Fitting a minibinder to an acid-flanked strand of a Bacillus minor capsid protein

This site on the Bacillus minor capsid protein posed a mixed chemical problem. An exposed strand offered backbone hydrogen bonds and a run of aromatic and hydrophobic side chains, while aspartates and glutamates lay around it. A binder had to cover the nonpolar surface while accommodating carboxylates, which are costly to take out of water.

Target sequence: MDFPDRLIDHIERNMNLYSTILVPMLQEGNSIALTPIPSSDAENVYYMDGSIEKTYRFQILVKHKQQFVGYNSLLQIGEFLSGLQEDEVQSSDNSFEFIKCNVSATPNFLGKSEQQEYVYASTFDAELFIKAREEK

Starting binder, 64 residues: SLFDDPKRKVYVVESKILGMRVTVVHKKDGRVGVHGPYSLRERVMSDPELKREVLEDLQEKINQ

Predicted complex (target, then binder):
Amino acid sequence: MDFPDRLIDHIERNMNLYSTILVPMLQEGNSIALTPIPSSDAENVYYMDGSIEKTYRFQILVKHKQQFVGYNSLLQIGEFLSGLQEDEVQSSDNSFEFIKCNVSATPNFLGKSEQQEYVYASTFDAELFIKAREEK
Amino acid sequence: SLFDDPKRKVYVVESKILGMRVTVVHKKDGRVGVHGPYSLRERVMSDPELKREVLEDLQEKINQ
């Protein structure tokens, strides 16, 4: 399922950020990353035809020497994701349909790096629909 | 969340076979899903009598 790659492509295409969005972790220097995190099976709906509505949970982390640059970038990403319309993020291989994205935790300070960079994380839930496999 | 999607409706179906209530999701496109623990979902989907009971009560609730 290519959702994180397609989401990153969509963010980078529509926003001016100080870094590309890396997976799964931050790199040296000012950087931004998307980290998939576990979600509960209890949040999913399993349909009788084999299709699934899935909650895809992830963090976005920002690291920057200037506190406000990282923090504000993360707030702007959250606003952008919360405003996404149904099907606005499209799979390249039909492995998912996008329903919506919500901020489940607003930016939280994680600490400073050894190079005195400020690290923040925010948590998001994307609701996805996964079609059942077609059979001959 | 599950309950905020305008393309689907959530119903509570009462199963005499199980002696309990089952949360069922009906999508606008006609798909029917079960929300709950794995063991419950698996039983509803694999037991023809239970599946029929759930779908019949769901149809009654949709028609109300």

All structures and binding effects here were computed, and it would take experiments to confirm them.

In the starting model, Val32 and Val34 on the binder's third strand paired backbone to backbone with target Met48 and Tyr46. The binder's second strand lay against target Val45, Tyr47 and Phe129, and both its helices touched target Met48. Each round made one replacement in the template, meaning the best design up to that point.

Relative to the starting template, p.Arg31Trp made the predicted interaction neither stronger nor weaker. On the third strand, the arginine had formed a salt bridge with target Asp49, hydrogen-bonded to target Ser51 and rested against target Tyr47 and Phe129. Tryptophan kept only packing against Asp49. Other contacts rearranged, and a new backbone bond from binder Gly36 to target Asn44 may have helped offset the losses. The template kept arginine.

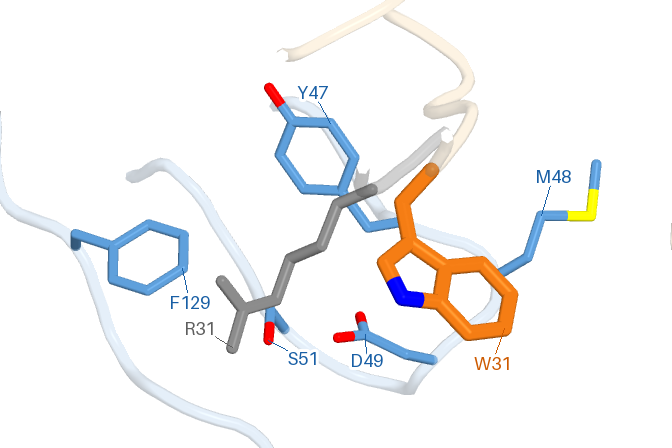
The p.Arg31Trp replacement, with the old side chain in gray, the new one in orange and target residues including Tyr47, Asp49 and Phe129 in blue. Only one of the repeated predictions is pictured each time, with dashes for its possible hydrogen bonds; only those that persist from model to model count as bonds in the text.

When p.Asp5Thr was modeled, the complex was greatly stabilized. This loop position had held a carboxylate close to target Glu53, whereas threonine hydrogen-bonded to target Glu86. Binder Phe3 also settled onto target Ile99, Lys100 and Glu127. Relief of charge repulsion probably contributed, and the gain came even though binder Lys7 and Lys27 lost their salt bridges. This variant became the template.

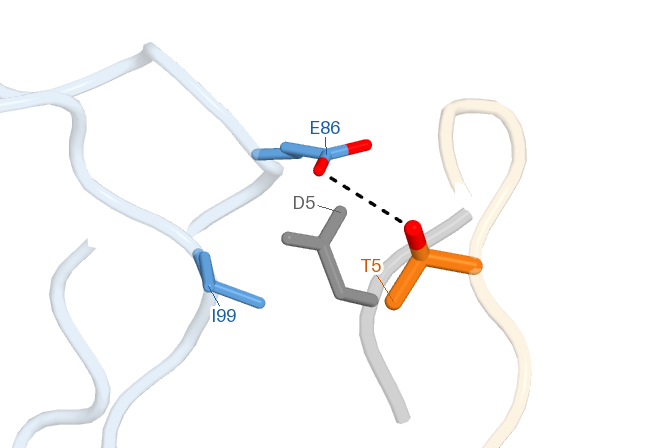
The p.Asp5Thr replacement near target Glu86 and Ile99, with the old binder laid onto the new pose.

The next round examined p.Lys27Met, and predicted binding was sharply diminished. Like lysine, methionine lay against target Tyr47 and Phe129 from the second strand, so the direct contacts did little to explain the drop. The positive charge may have mattered near this acidic surface even without a salt bridge.

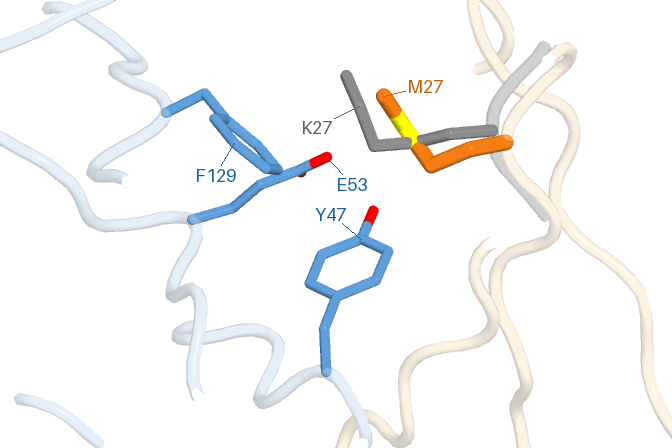
The p.Lys27Met replacement beside target Tyr47, Glu53 and Phe129.

Binding was evaluated for p.Gly33Phe, which hurt it badly in the prediction. The glycine sat between the binder's strand-pairing valines, just grazing target Val45, Tyr46 and Tyr47. With phenylalanine, the binder could not be placed reliably. A ring there plausibly left the strands no room to meet.

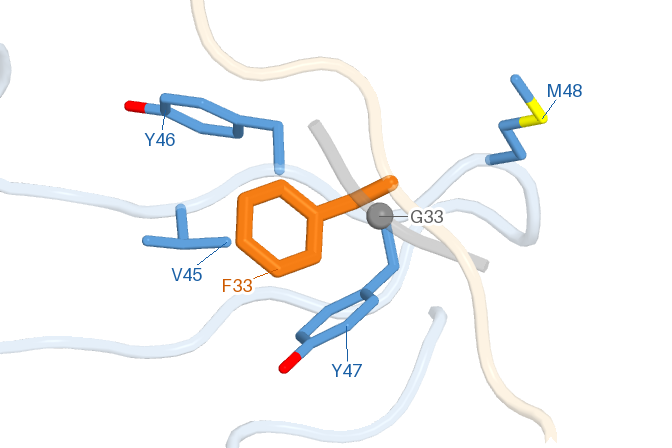
The p.Gly33Phe replacement with target Val45 through Met48.

With p.Thr5Asn, predicted affinity fell below the template's. The loop exchanged its hydrogen bond to target Glu86 for one to target Glu53, and binder Phe3 lost its packing. Polar contacts gained elsewhere did not make up the difference. Since asparagine is also neutral, threonine's advantage seemed to involve its shape or its bond to Glu86 as well as the absence of charge.

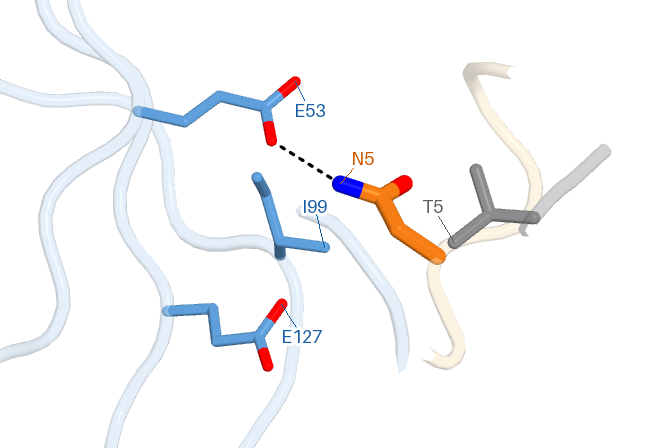
The p.Thr5Asn replacement near target Glu53, Ile99 and Glu127, with the old binder superimposed on the new pose.

The replacement p.Lys27Arg was predicted to strengthen the complex greatly. Arginine preserved the packing against target Tyr47 and Phe129 and added a salt bridge to target Glu97, which binder Lys7 now also engaged. Its longer reach and flat, charged guanidinium group apparently suited a spot where aromatic rings adjoined a carboxylate. The template now carried both Thr5 and Arg27.

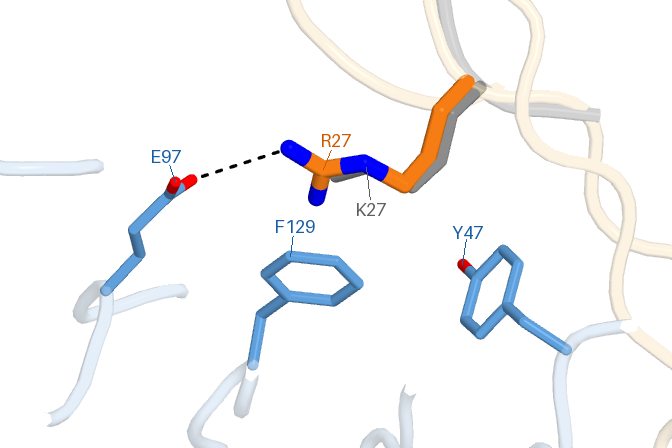
The p.Lys27Arg replacement among target Tyr47, Glu97 and Phe129.

Relative to this new template, p.Arg8Leu made the computed interaction much weaker. From the first strand, arginine had bridged to target Glu53 and leaned on target Ile99. The shorter, uncharged leucine scarcely reached target Tyr47 and Glu53, suggesting that the position needed charge, length or both.

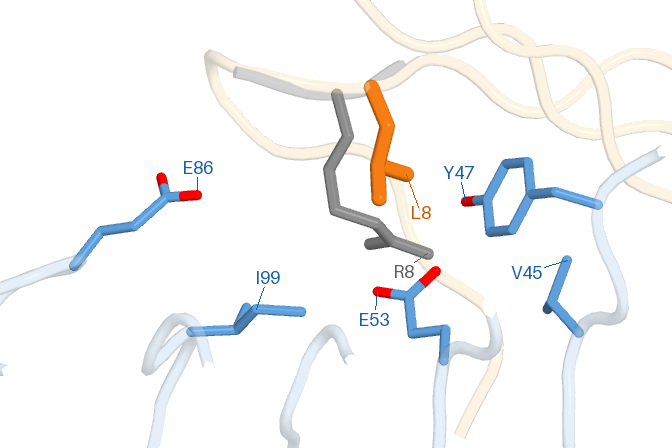
The p.Arg8Leu replacement with target Tyr47, Glu53, Glu86 and Ile99.

When p.Arg41Val was modeled, the complex was essentially unaffected. Both side chains touched target Tyr46 from the binder's first helix. Arginine had no salt bridge there in this template, so a small nonpolar contact seemed sufficient. The replacement was not carried forward.

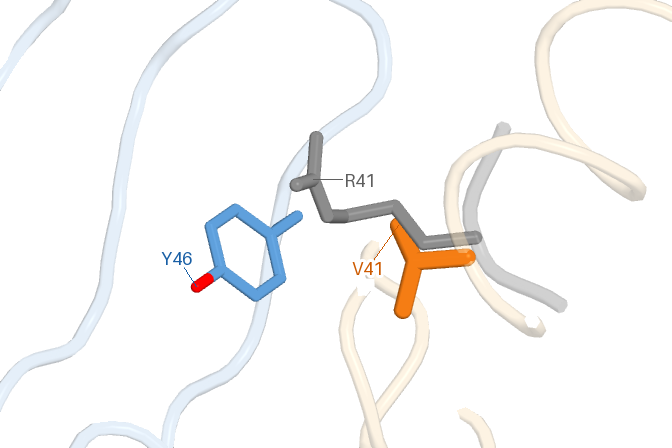
The p.Arg41Val replacement next to target Tyr46.

Next came p.Val32Phe, and modeled binding was diminished by it. This third-strand position kept both its backbone bond and its packing with target Met48, but binder Leu55, on the second helix, lost contact with that methionine. The larger ring may have disturbed the way the strand and helix shared it.

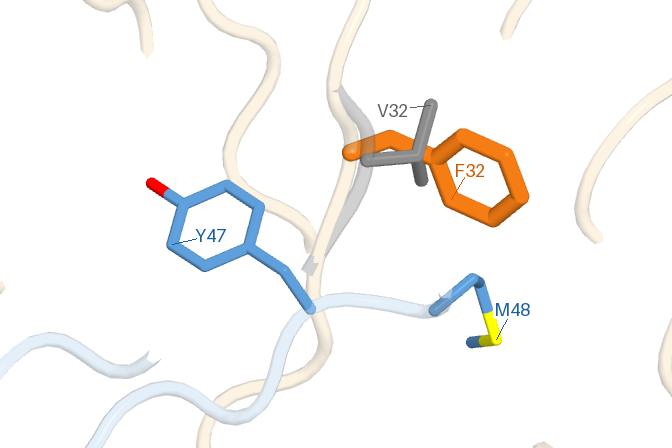
The p.Val32Phe replacement beside target Tyr47 and Met48.

Binding was computed for p.Phe3Gly, which neither helped nor hurt. Removing the ring from the N-terminal loop ended its packing against target Ile99 and Lys100. Meanwhile, binder Ser1 made a backbone hydrogen bond to target Lys100, binder Leu2 reached target Val45, and binder Arg8 bridged to target Glu127. Either the ring contributed little or these contacts compensated. The template retained Phe3.

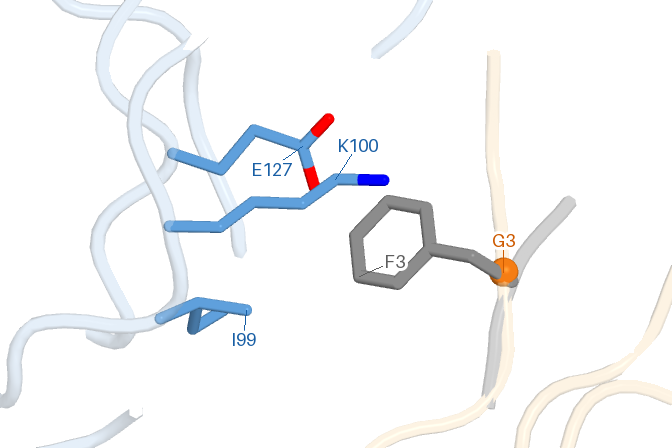
The p.Phe3Gly replacement near target Ile99, Lys100 and Glu127.

For p.Arg31Asp, expected affinity dropped relative to the template. Aspartate still touched target Tyr47 and Asp49, but the salt bridge to Asp49 gave way to a close pair of negative charges. Because tryptophan had been tolerated without that bridge, albeit in an earlier template, repulsion was the likelier cause.

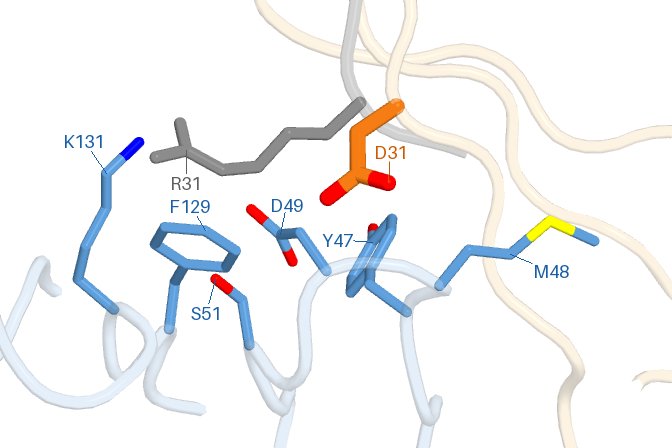
The p.Arg31Asp replacement with target Tyr47, Asp49, Ser51 and Phe129.

Tried again with Arg27 in place, p.Gly33Phe was expected to weaken the complex severely. Glycine's light contact with target Val45 through Tyr47 was once more replaced by a model with no trustworthy binding arrangement. The improvement on the neighboring strand evidently could not overcome the presumed crowding.

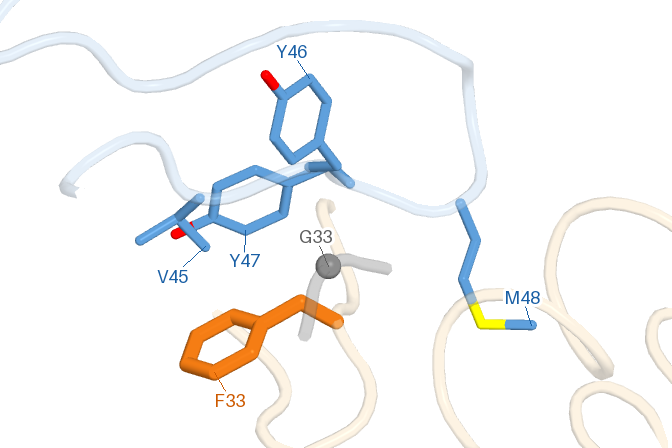
The p.Gly33Phe replacement alongside target Val45, Tyr46, Tyr47 and Met48.

Compared with the template, p.Ser1His left the predicted interaction about as strong. The terminal serine had only brushed target Glu43, while histidine made a hydrogen bond to it through the backbone. Contacts were also gained with target Asn44, Val45 and Tyr46, and some helix packing on target Tyr47 and Met48 was lost. The exchange brought no clear benefit, and serine stayed.

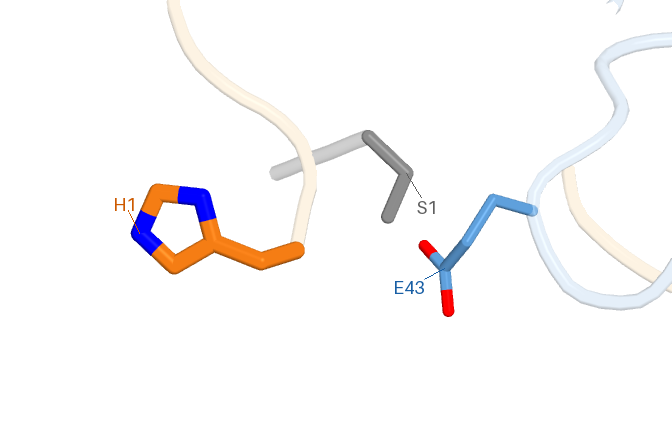
The p.Ser1His replacement next to target Glu43.

When p.Phe3Tyr was modeled, the complex was destabilized. Tyrosine stayed against target Lys100 but left target Ile99, and binder Thr5 lost its packing on target Glu86. Glycine had given up Ile99 without penalty, so the cost more likely came from fitting the added hydroxyl into this loop.

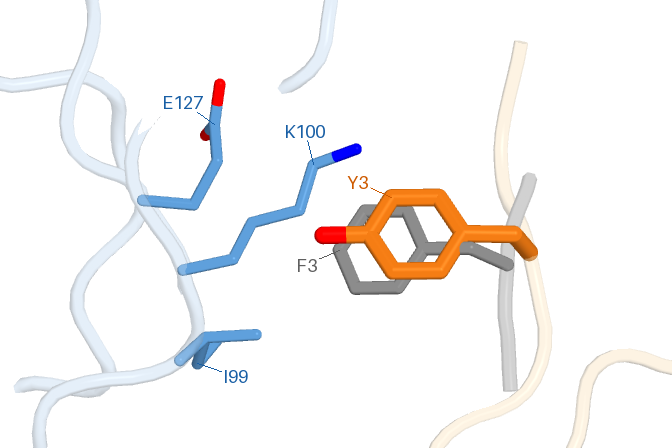
The p.Phe3Tyr replacement near target Ile99, Lys100 and Glu127.

Another round examined p.Arg27Gly, which greatly diminished predicted binding. The salt bridge to target Glu97 and the packing on target Phe129 disappeared, leaving only a glancing contact with target Tyr47. The binder shifted, its Phe3 lost its packing and its Thr5 lost the bond to target Glu86. New salt bridges from binder Lys7 and Lys28 did not rescue it, suggesting that Arg27 had helped hold the whole binder in position.

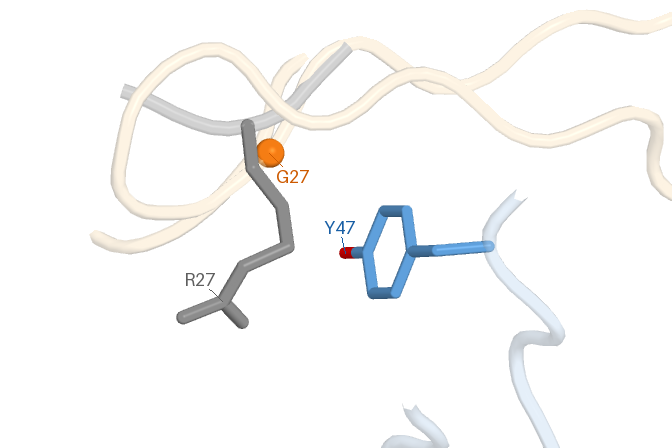
The p.Arg27Gly replacement beside target Tyr47, with the old binder overlaid on the new pose.

Binding was evaluated for p.Arg8Tyr, which hurt it heavily in the model. Tyrosine touched target Glu53 but lost the salt bridge and the contact with target Ile99. Binder Phe3 and Thr5 also lost contacts, although binder Arg27 picked up a bridge to Glu53. With leucine and tyrosine both faring poorly, bulk alone appeared to be no substitute for a long, positive side chain.

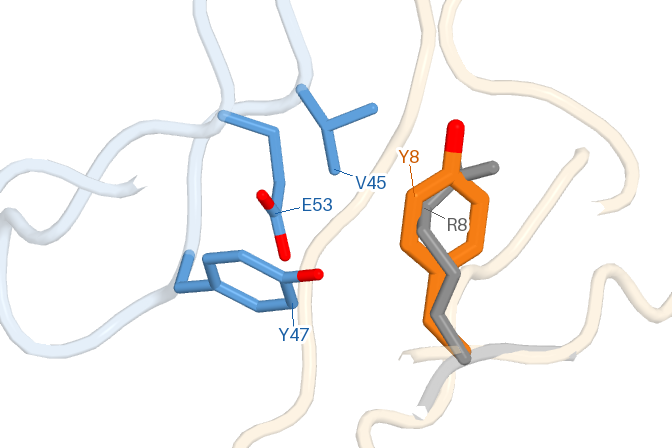
The p.Arg8Tyr replacement with target Val45, Tyr47 and Glu53, the old binder laid onto the new pose.

The best design overall was p.Asp5Thr + p.Lys27Arg, which had a confidently modeled interface and was predicted to bind far better than the start.

Final sequence: SLFDTPKRKVYVVESKILGMRVTVVHRKDGRVGVHGPYSLRERVMSDPELKREVLEDLQEKINQ

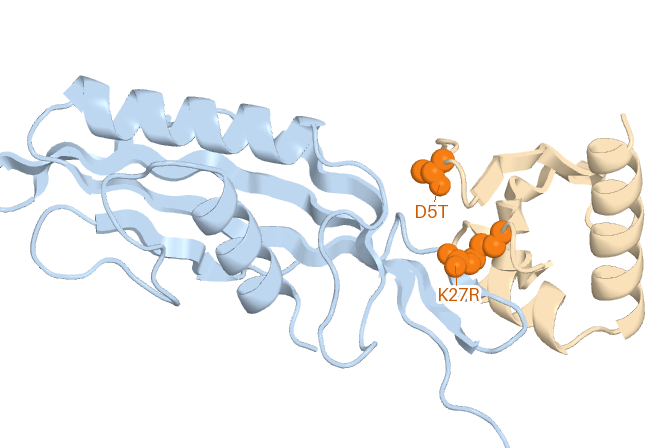
The whole final complex, with the target in pale blue, the binder in pale orange and binder Thr5 and Arg27 as orange spheres.

Taken together, the predictions favored a closely paired strand flanked by long, positive side chains. Binder Val32 and Val34 supplied the backbone bonds to target Met48 and Tyr46, with glycine between them, while binder Val25 and the helices covered the nearby nonpolar surface. Binder Arg8 and Arg27 appeared to carry much of the interface, each combining packing with a salt bridge, to target Glu53 and Glu97 respectively. At binder position 5, a small, neutral threonine bonded to target Glu86 did best.

Binder positions 1 and 41 each tolerated the one alternative tried, position 3 could do without its ring, and position 31 accepted tryptophan. What the predictions disfavored in the binder was negative charge at 5 or 31, uncharged side chains at 8 or 27, tyrosine at 3, and a bulky ring at 32 or, especially, 33.